An antibody Fv against a YcfA family protein

The antibody covered a patch of beta sheet on a YcfA family protein from the bacterial candidate phyla, along with a methionine-bearing turn between strands and the edge of a nearby helix. This surface mixed hydrophobic side chains with arginines and exposed backbone.

Target sequence: MPKIPTLKSREVEHILERAGFVFIRQKGSHRMYIQGMRAVVLPWHTKDLRKGTLSNIIARSGLSVEEFLNLR

Starting Fv: VH: EVQLVQSGAEVKKPGESLKISCKGSGYDFDFLYIGWVRQMPGKGLEWMGVILLWNSYTRYSPSFQGQVTISADKSISTAYLQWSSLKASDTAMYYCARIDFELDDEGYVVLMDVWGKGTTVTVSS VL: QSVLTQPPSASGTPGQRVTISCSGSSSNFGSYNFYWYQQLPGTAPKLFIYRGDKRPSGVPDRFSGSKSGTSASLAISGLRSEDEADYYCAAEDRSGNTYVFGTGTKVTVL

Backbone model:
Amino acid sequence: MPKIPTLKSREVEHILERAGFVFIRQKGSHRMYIQGMRAVVLPWHTKDLRKGTLSNIIARSGLSVEEFLNLR
Amino acid sequence: EVQLVQSGAEVKKPGESLKISCKGSGYDFDFLYIGWVRQMPGKGLEWMGVILLWNSYTRYSPSFQGQVTISADKSISTAYLQWSSLKASDTAMYYCARIDFELDDEGYVVLMDVWGKGTTVTVSS
Amino acid sequence: QSVLTQPPSASGTPGQRVTISCSGSSSNFGSYNFYWYQQLPGTAPKLFIYRGDKRPSGVPDRFSGSKSGTSASLAISGLRSEDEADYYCAAEDRSGNTYVFGTGTKVTVL
Repeated sequence: MPKIPTLKSREVEHILERAGFVFIRQKGSHRMYIQGMRAVVLPWHTKDLRKGTLSNIIARSGLSVEEFLNLR
Repeated sequence: EVQLVQSGAEVKKPGESLKISCKGSGYDFDFLYIGWVRQMPGKGLEWMGVILLWNSYTRYSPSFQGQVTISADKSISTAYLQWSSLKASDTAMYYCARIDFELDDEGYVVLMDVWGKGTTVTVSS
Repeated sequence: QSVLTQPPSASGTPGQRVTISCSGSSSNFGSYNFYWYQQLPGTAPKLFIYRGDKRPSGVPDRFSGSKSGTSASLAISGLRSEDEADYYCAAEDRSGNTYVFGTGTKVTVL
């Protein structure tokens, strides 16, 4: 299983969009993206995402770690 | 408070076209996400598909892909469900519902918390 | 595709506890978010339970939910005549990225 790299919010947004997620709203420093009946909340800042946060985003996207990273 | 107002009952013949509507009101309208649900007479609920009014992002249940068209006019906060050629088996109640994604201490849930009153569609020869 | 199976009916007398089951048939590992909807005759469904055991504001606490694996249960304690309705469980089918309603249970108050 590939290890989860360090990624920034912009990089994750690009991956989500390539996976077919669409922006639905921003509340404070968090942006919500949806695909059908899935939702992912992405902290919106310029710093690296915490590994735990990134892991949750990948899981909620419905993608494997490999599929997610291949969409970089 | 948030309301979804659906168009009135329809009586149609097989082969006719139909477009029914679901208008949102009383709400922050930037990002209205509407689902459609069919209920055939005496039967259960069936999820048909969804639309995000802001950008017309649409996704269908596999069972309804190609059977109906879901569309929107964001300028009037309205979602539509339409048929190009009705069949008797399209006779049903059609509900729209707001889909919201709410966070709690366990993560996200998908809520259909606001429902329209439904539009009865009757298709008979 | 997931199927959510419910008993077609359940009944009780006023004051009794009625329990409705909801069983998933999917090969998924049982991480469903379960929901329950009440549909009174001639009306739209109303959300009563989300995430298996949470009540939205305005739903009486005599309605309670539980979940285990791919199964969920709705209990109505202190049954009242106004509880006579159809009840549907629902869940996200994460593998198919869809929303699935259960087969429905008609609750009759005797």

Every structure and outcome here reflects a computed view of the interface, and none was measured at the bench. Antibody residues carry HC or LC for the heavy or light chain and are numbered sequentially along each; residues without a prefix are the target's. Each mutant was made from the parent sequence, meaning the best design up to that point.

The HC W54R mutant was predicted to bind better. In CDR-H2, the tryptophan had only grazed Phe23, whereas arginine hydrogen-bonded to the backbone of Phe23 and Ile24 and lay against Ile24. Reaching that backbone with a long, flexible donor probably outweighed the packing lost by HC Phe31 and HC Tyr33. This became the parent sequence.

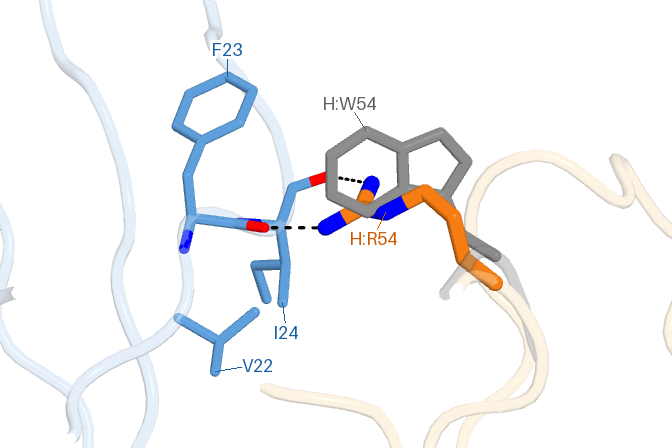
HC W54R beside Val22, Phe23 and Ile24, with the old side chain gray, the new one orange and target residues blue. These views use one predicted model apiece and draw its polar contacts as dashes; some don't hold up in repeat predictions, and the text doesn't count them.

With the parent sequence as the baseline, HC F31P left predicted affinity about level and was not kept. The CDR-H1 phenylalanine had rested on Ile24, while proline only brushed Ile24 and Arg25, so the ring seemed dispensable.

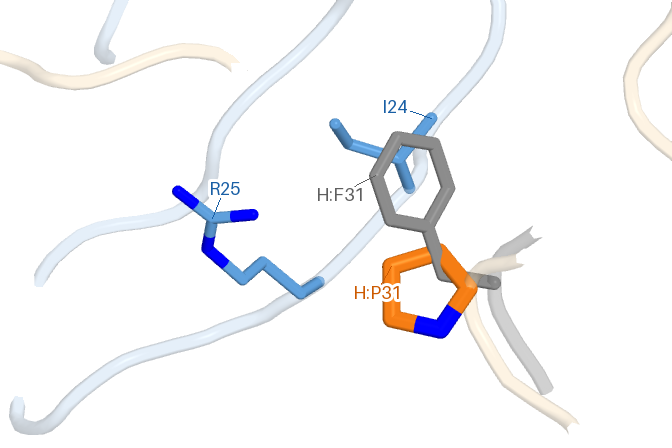
HC F31P beside Ile24 and Arg25.

HC F31K seemed to hurt modelled binding. Lysine made the same glancing contacts as proline, but HC Arg54 also lost its bond to the Ile24 backbone. That loss, or a positive charge near Arg25, may explain the difference.

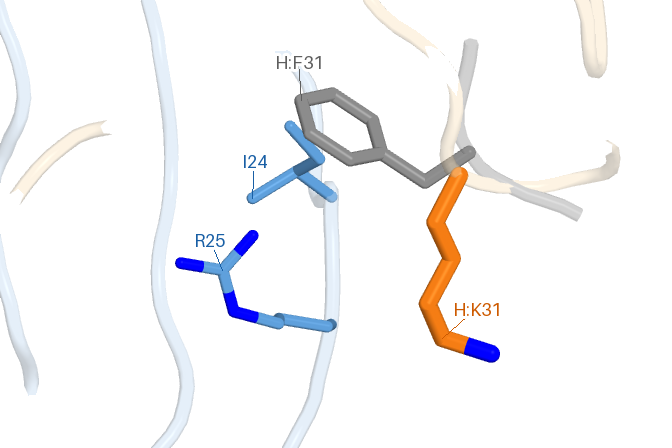
HC F31K beside Ile24 and Arg25.

The HC N55H mutant was expected to bind about as well as its parent. Histidine turned a marginal CDR-H2 contact with Val22 into fuller packing, without evident benefit, and the swap was left behind.

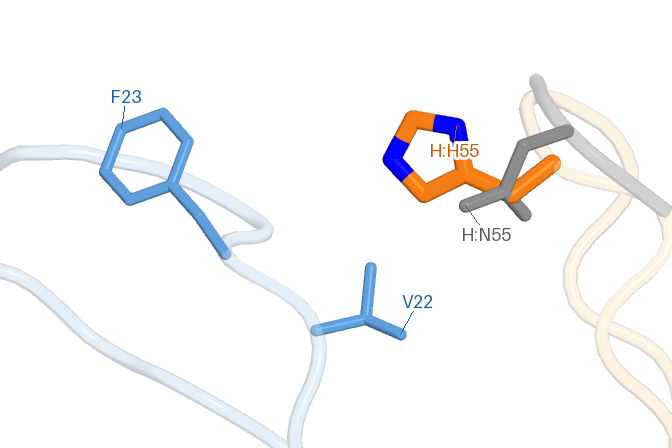
HC N55H near Val22 and Phe23.

Against the parent sequence, HC M112Y lowered predicted affinity. This CDR-H3 methionine had scarcely reached Met37, and tyrosine packed against it. The added contact did not explain the decline, though a rigid ring may have fitted poorly at the base of the loop.

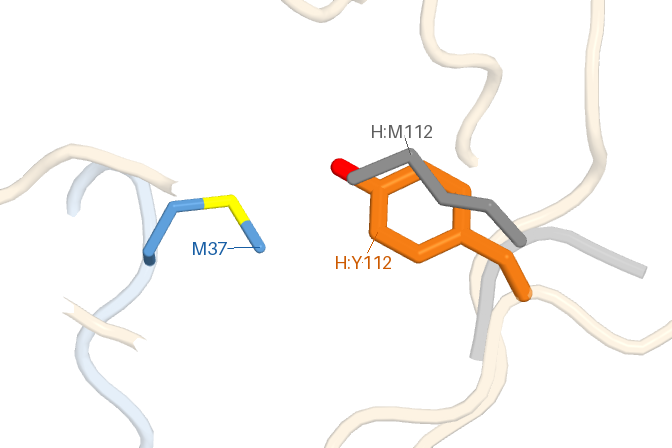
HC M112Y beside Met37.

Together, HC E106D, LC E92D and LC R94E seemed to hurt modelled binding badly. The shortened acids, in CDR-H3 and CDR-L3, lost their faint contacts with Arg60 and Met37, respectively. LC Glu94 made a backbone hydrogen bond to Arg60 in place of the arginine's to Arg38. The pose shifted, and LC Asn97 lost its bond to Gln35 and its packing on Arg38. No swap could be blamed alone.

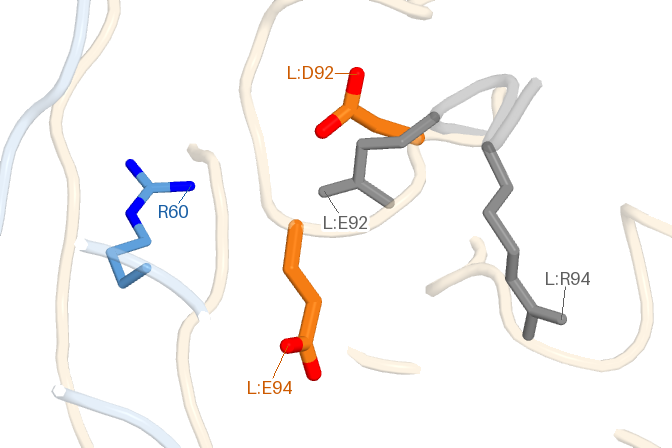
LC R94E and LC E92D with Arg60, the old binder laid onto the new pose.

For LC Y32D, the prediction was much the same binding as before. Neither side chain at this CDR-L1 position held a steady contact with the target, which probably explained the indifference. The parent sequence stood.

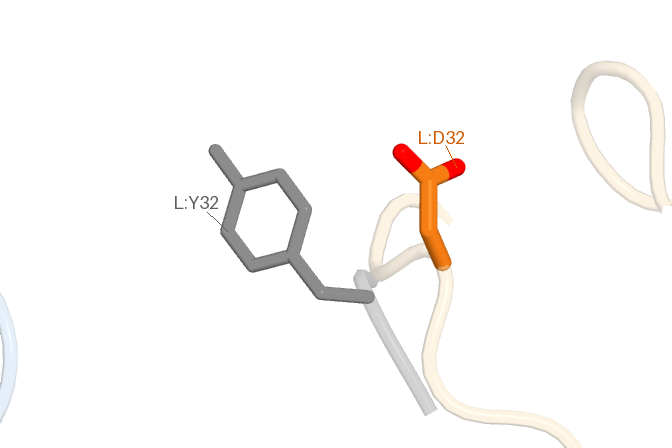
LC Y32D, with no target residue close enough to draw.

Relative to the parent sequence, HC Y108W kept computed affinity near baseline. Tryptophan preserved the CDR-H3 packing on Arg38 and Ala39, reached Arg60 and hydrogen-bonded to the Ala39 backbone. These additions brought no clear gain, and tyrosine stayed.

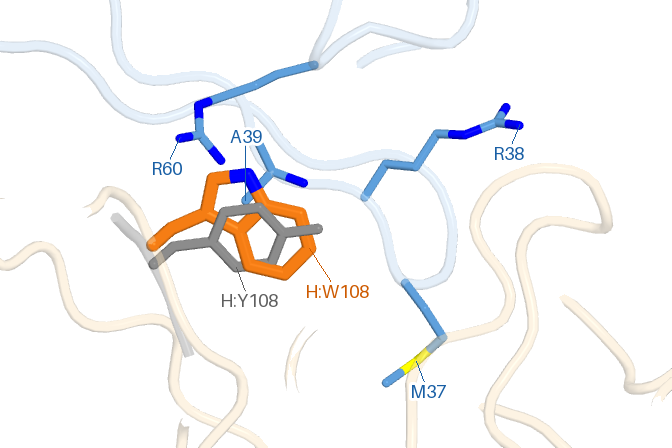
HC Y108W among Met37, Arg38, Ala39 and Arg60.

Combining HC Y33D, HC V50F and HC E102Q appeared very damaging to predicted binding. In CDR-H1, HC Tyr33 had covered Ile34 and bonded to the Gly36 backbone, whereas aspartate merely grazed Arg25. HC Phe50 spread over Ile34, Gly36 and Met37, and HC Gln102 brushed Met32, but HC Phe31 came off Ile24 and HC Phe101 off Ala39. Losing the tyrosine and crowding the turn were both plausible causes.

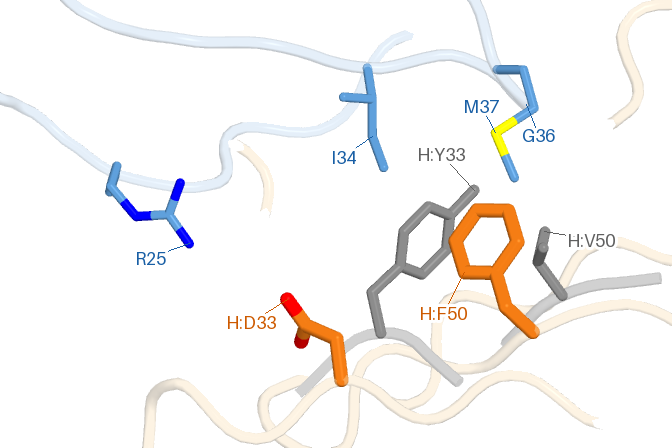
HC V50F and HC Y33D with Arg25, Ile34, Gly36 and Met37.

The HC V50T mutant was predicted to bind worse. Threonine at this CDR-H2 position actually made more contact with Met37 than valine had, so the cost may have come from burying a hydroxyl beside a greasy side chain.

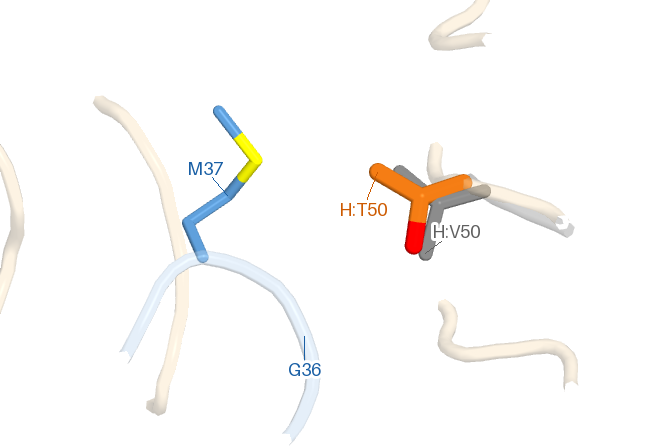
HC V50T near Gly36 and Met37.

Compared with the parent sequence, HC R54W, HC Y57F and LC P56A together reduced predicted affinity. The restored tryptophan leaned on Val22 but gave up the backbone bonds to Phe23 and Ile24. HC Phe57, lacking the hydroxyl, kept Val22 but lost the Gly36 bond and the Gln35 contact. The CDR-L2 swap made no steady contact, so the lost CDR-H2 bonds were the likelier cause, despite a new one from HC Arg59 to Gln35.

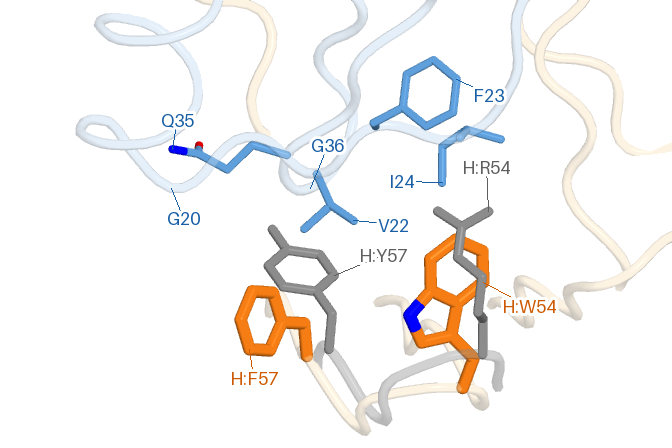
HC Y57F and HC R54W with Val22, Phe23, Ile24, Gln35 and Gly36.

The set HC Y57F, HC I99S and LC Y99S seemed to weaken modelled binding severely. In the parent, HC Ile99 and LC Tyr99 both pressed on Met37, and small polar serines might have left it uncovered. The mutant could not be placed reliably on the target, however, so its contacts were unknown.

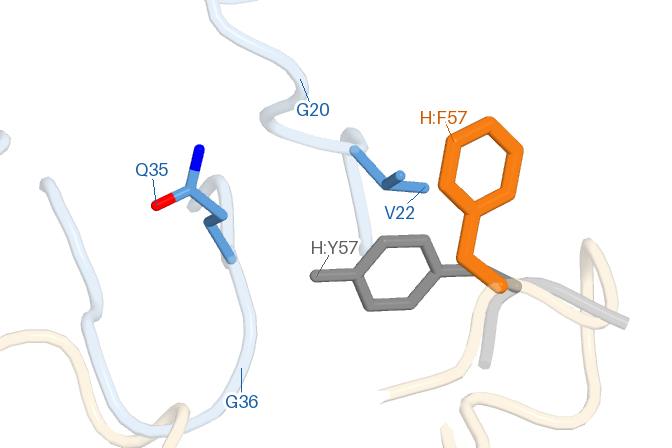
HC Y57F near Gly20, Val22, Gln35 and Gly36, the mutant laid onto the earlier pose.

The mutant carrying HC D100Y, LC R94Y and LC T98I was expected to bind worse. HC Tyr100 forfeited the aspartate's salt bridge from CDR-H3 to Arg25, and HC Val110 left Met37. LC Tyr94 kept the backbone bond to Arg38 and added packing on Arg60, while LC Ile98, like threonine, only skimmed Met37. The salt bridge was a suspect, but this mutant did not isolate it.

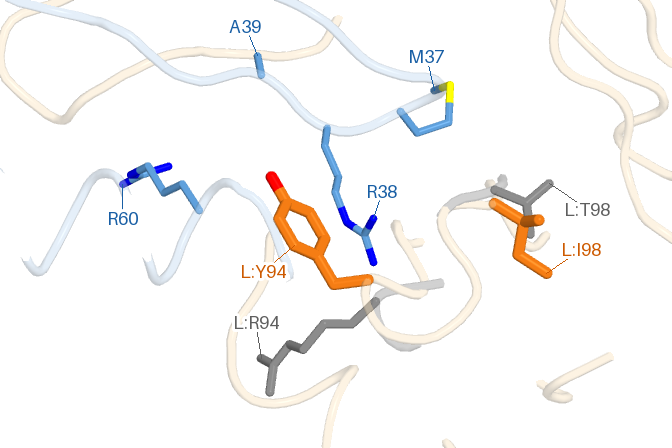
LC R94Y and LC T98I with Met37, Arg38, Ala39 and Arg60.

On the same baseline, LC T98I alone raised predicted affinity. Its own contact with Met37 stayed marginal, so the effect was probably indirect, perhaps through the shape of CDR-L3. Next door, LC Asn97 exchanged its bonds to the Gln35 and Met37 backbone for a backbone-to-backbone bond with Met37, while HC Tyr33 and HC Phe101 settled against Ile24. The swap joined the parent sequence.

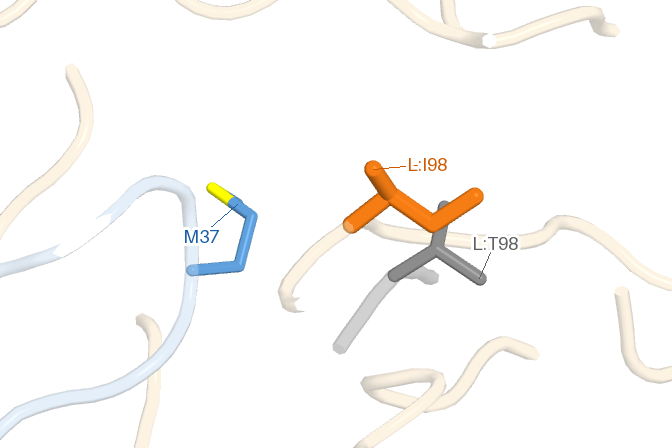
LC T98I beside Met37.

HC L53F seemed to hurt computed binding. Neither leucine nor phenylalanine at this CDR-H2 position steadily touched the target, so the contacts offered no explanation.

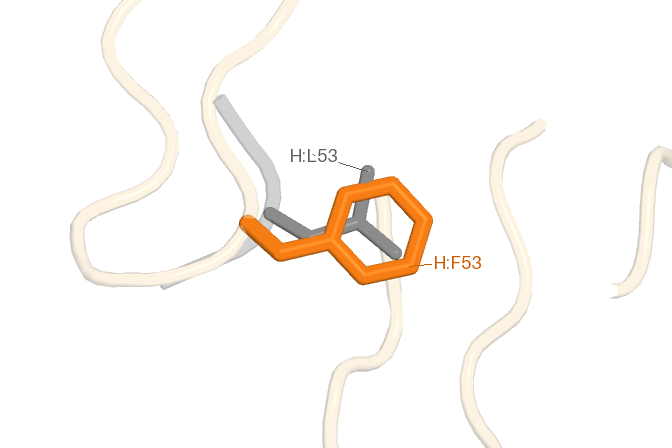
HC L53F, with no target residue close enough to draw.

With HC L52N, HC D100N and HC Y108D, the antibody was predicted to bind far worse. It took a different pose, in which HC Asn52 bonded to the Gly36 backbone and HC Asp108 met Asn56 and formed a salt bridge with Arg60. These polar contacts apparently could not replace the leucine on Ile24, the tyrosine on Arg38 and Ala39, and the salt bridge to Arg25.

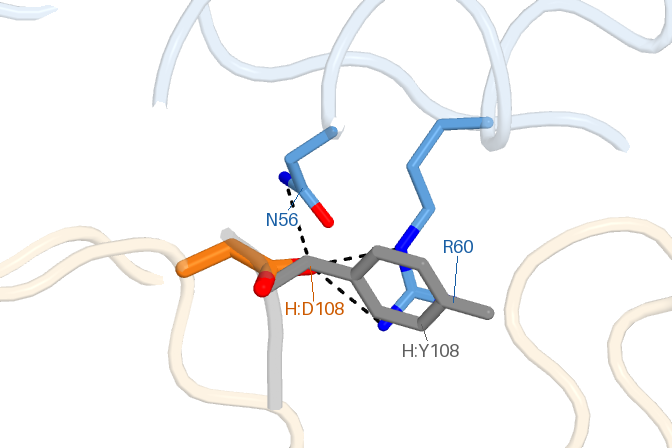
HC Y108D with Asn56 and Arg60, the old binder laid onto the new pose.

Set against the parent sequence, LC R94Y alone sharply lowered predicted affinity. Tyrosine again kept the Arg38 bond and reached Arg60, but LC Asn97 lost its backbone-to-backbone pairing with Met37, HC Tyr108 traded Arg38 for Val41, and HC Phe101 left Ile24. The ring seemed to unsettle the surrounding interface, and may also have contributed to the decline when combined with HC D100Y and LC T98I.

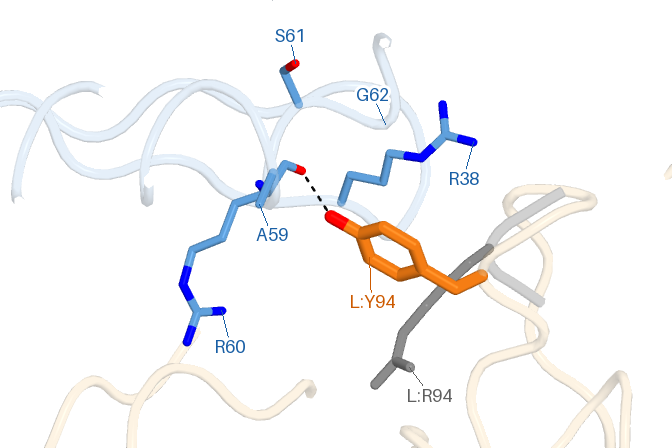
LC R94Y with Arg38, Ala59, Arg60, Ser61 and Gly62.

Together, HC R59Y, HC I99V and LC Y99W seemed to help modelled binding. In CDR-H2, HC Tyr59 covered Gln35 as well as the Gly36 that arginine had touched. The smaller HC Val99 and larger LC Trp99 both stayed on Met37, perhaps reshaping its pocket, although HC Phe101 slipped off Ile24. All were kept, and the credit could not be divided among them.

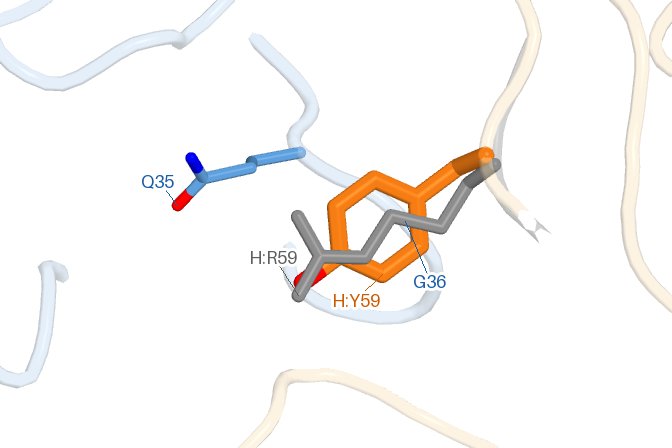
HC R59Y beside Gln35 and Gly36.

The best design therefore carried HC W54R, HC R59Y, HC I99V, LC T98I and LC Y99W, and was predicted to bind far better than the starting Fv, with a confidently modelled interface.

Its sequence: VH: EVQLVQSGAEVKKPGESLKISCKGSGYDFDFLYIGWVRQMPGKGLEWMGVILLRNSYTYYSPSFQGQVTISADKSISTAYLQWSSLKASDTAMYYCARVDFELDDEGYVVLMDVWGKGTTVTVSS VL: QSVLTQPPSASGTPGQRVTISCSGSSSNFGSYNFYWYQQLPGTAPKLFIYRGDKRPSGVPDRFSGSKSGTSASLAISGLRSEDEADYYCAAEDRSGNIWVFGTGTKVTVL

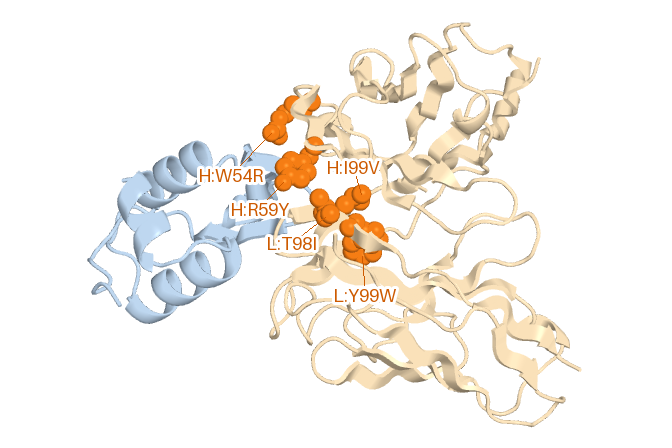
The whole final complex, with the target pale blue, the binder pale orange and side chains that differ from the start as orange spheres.

The predictions favored a hydrophobic enclosure for Met37, built here from HC Trp47, HC Val99, HC Met112 and LC Trp99. Around it they favored hydrogen bonds to exposed target backbone: HC Arg54 to Phe23 and Ile24, HC Tyr33 and HC Tyr57 to Gly36, and LC Asn97 to Met37. The best design also kept the aromatic HC Phe101 across Met32, Ile34 and Ala39, the aliphatic HC Leu52 on Ile24, and the acidic HC Asp100 against Arg25, though none was tested alone. In CDR-L3, LC Arg94 and LC Ile98 were preferred, apparently for indirect reasons.

The predictions disfavored lysine at HC 31, threonine at HC 50, aromatic rings at HC 53, HC 112 or LC 94, and combinations that traded hydrophobic contacts for small polar residues. Extra contact was a poor guide by itself, since no mutant that gained a hold on Val22 or Arg60 improved predicted binding.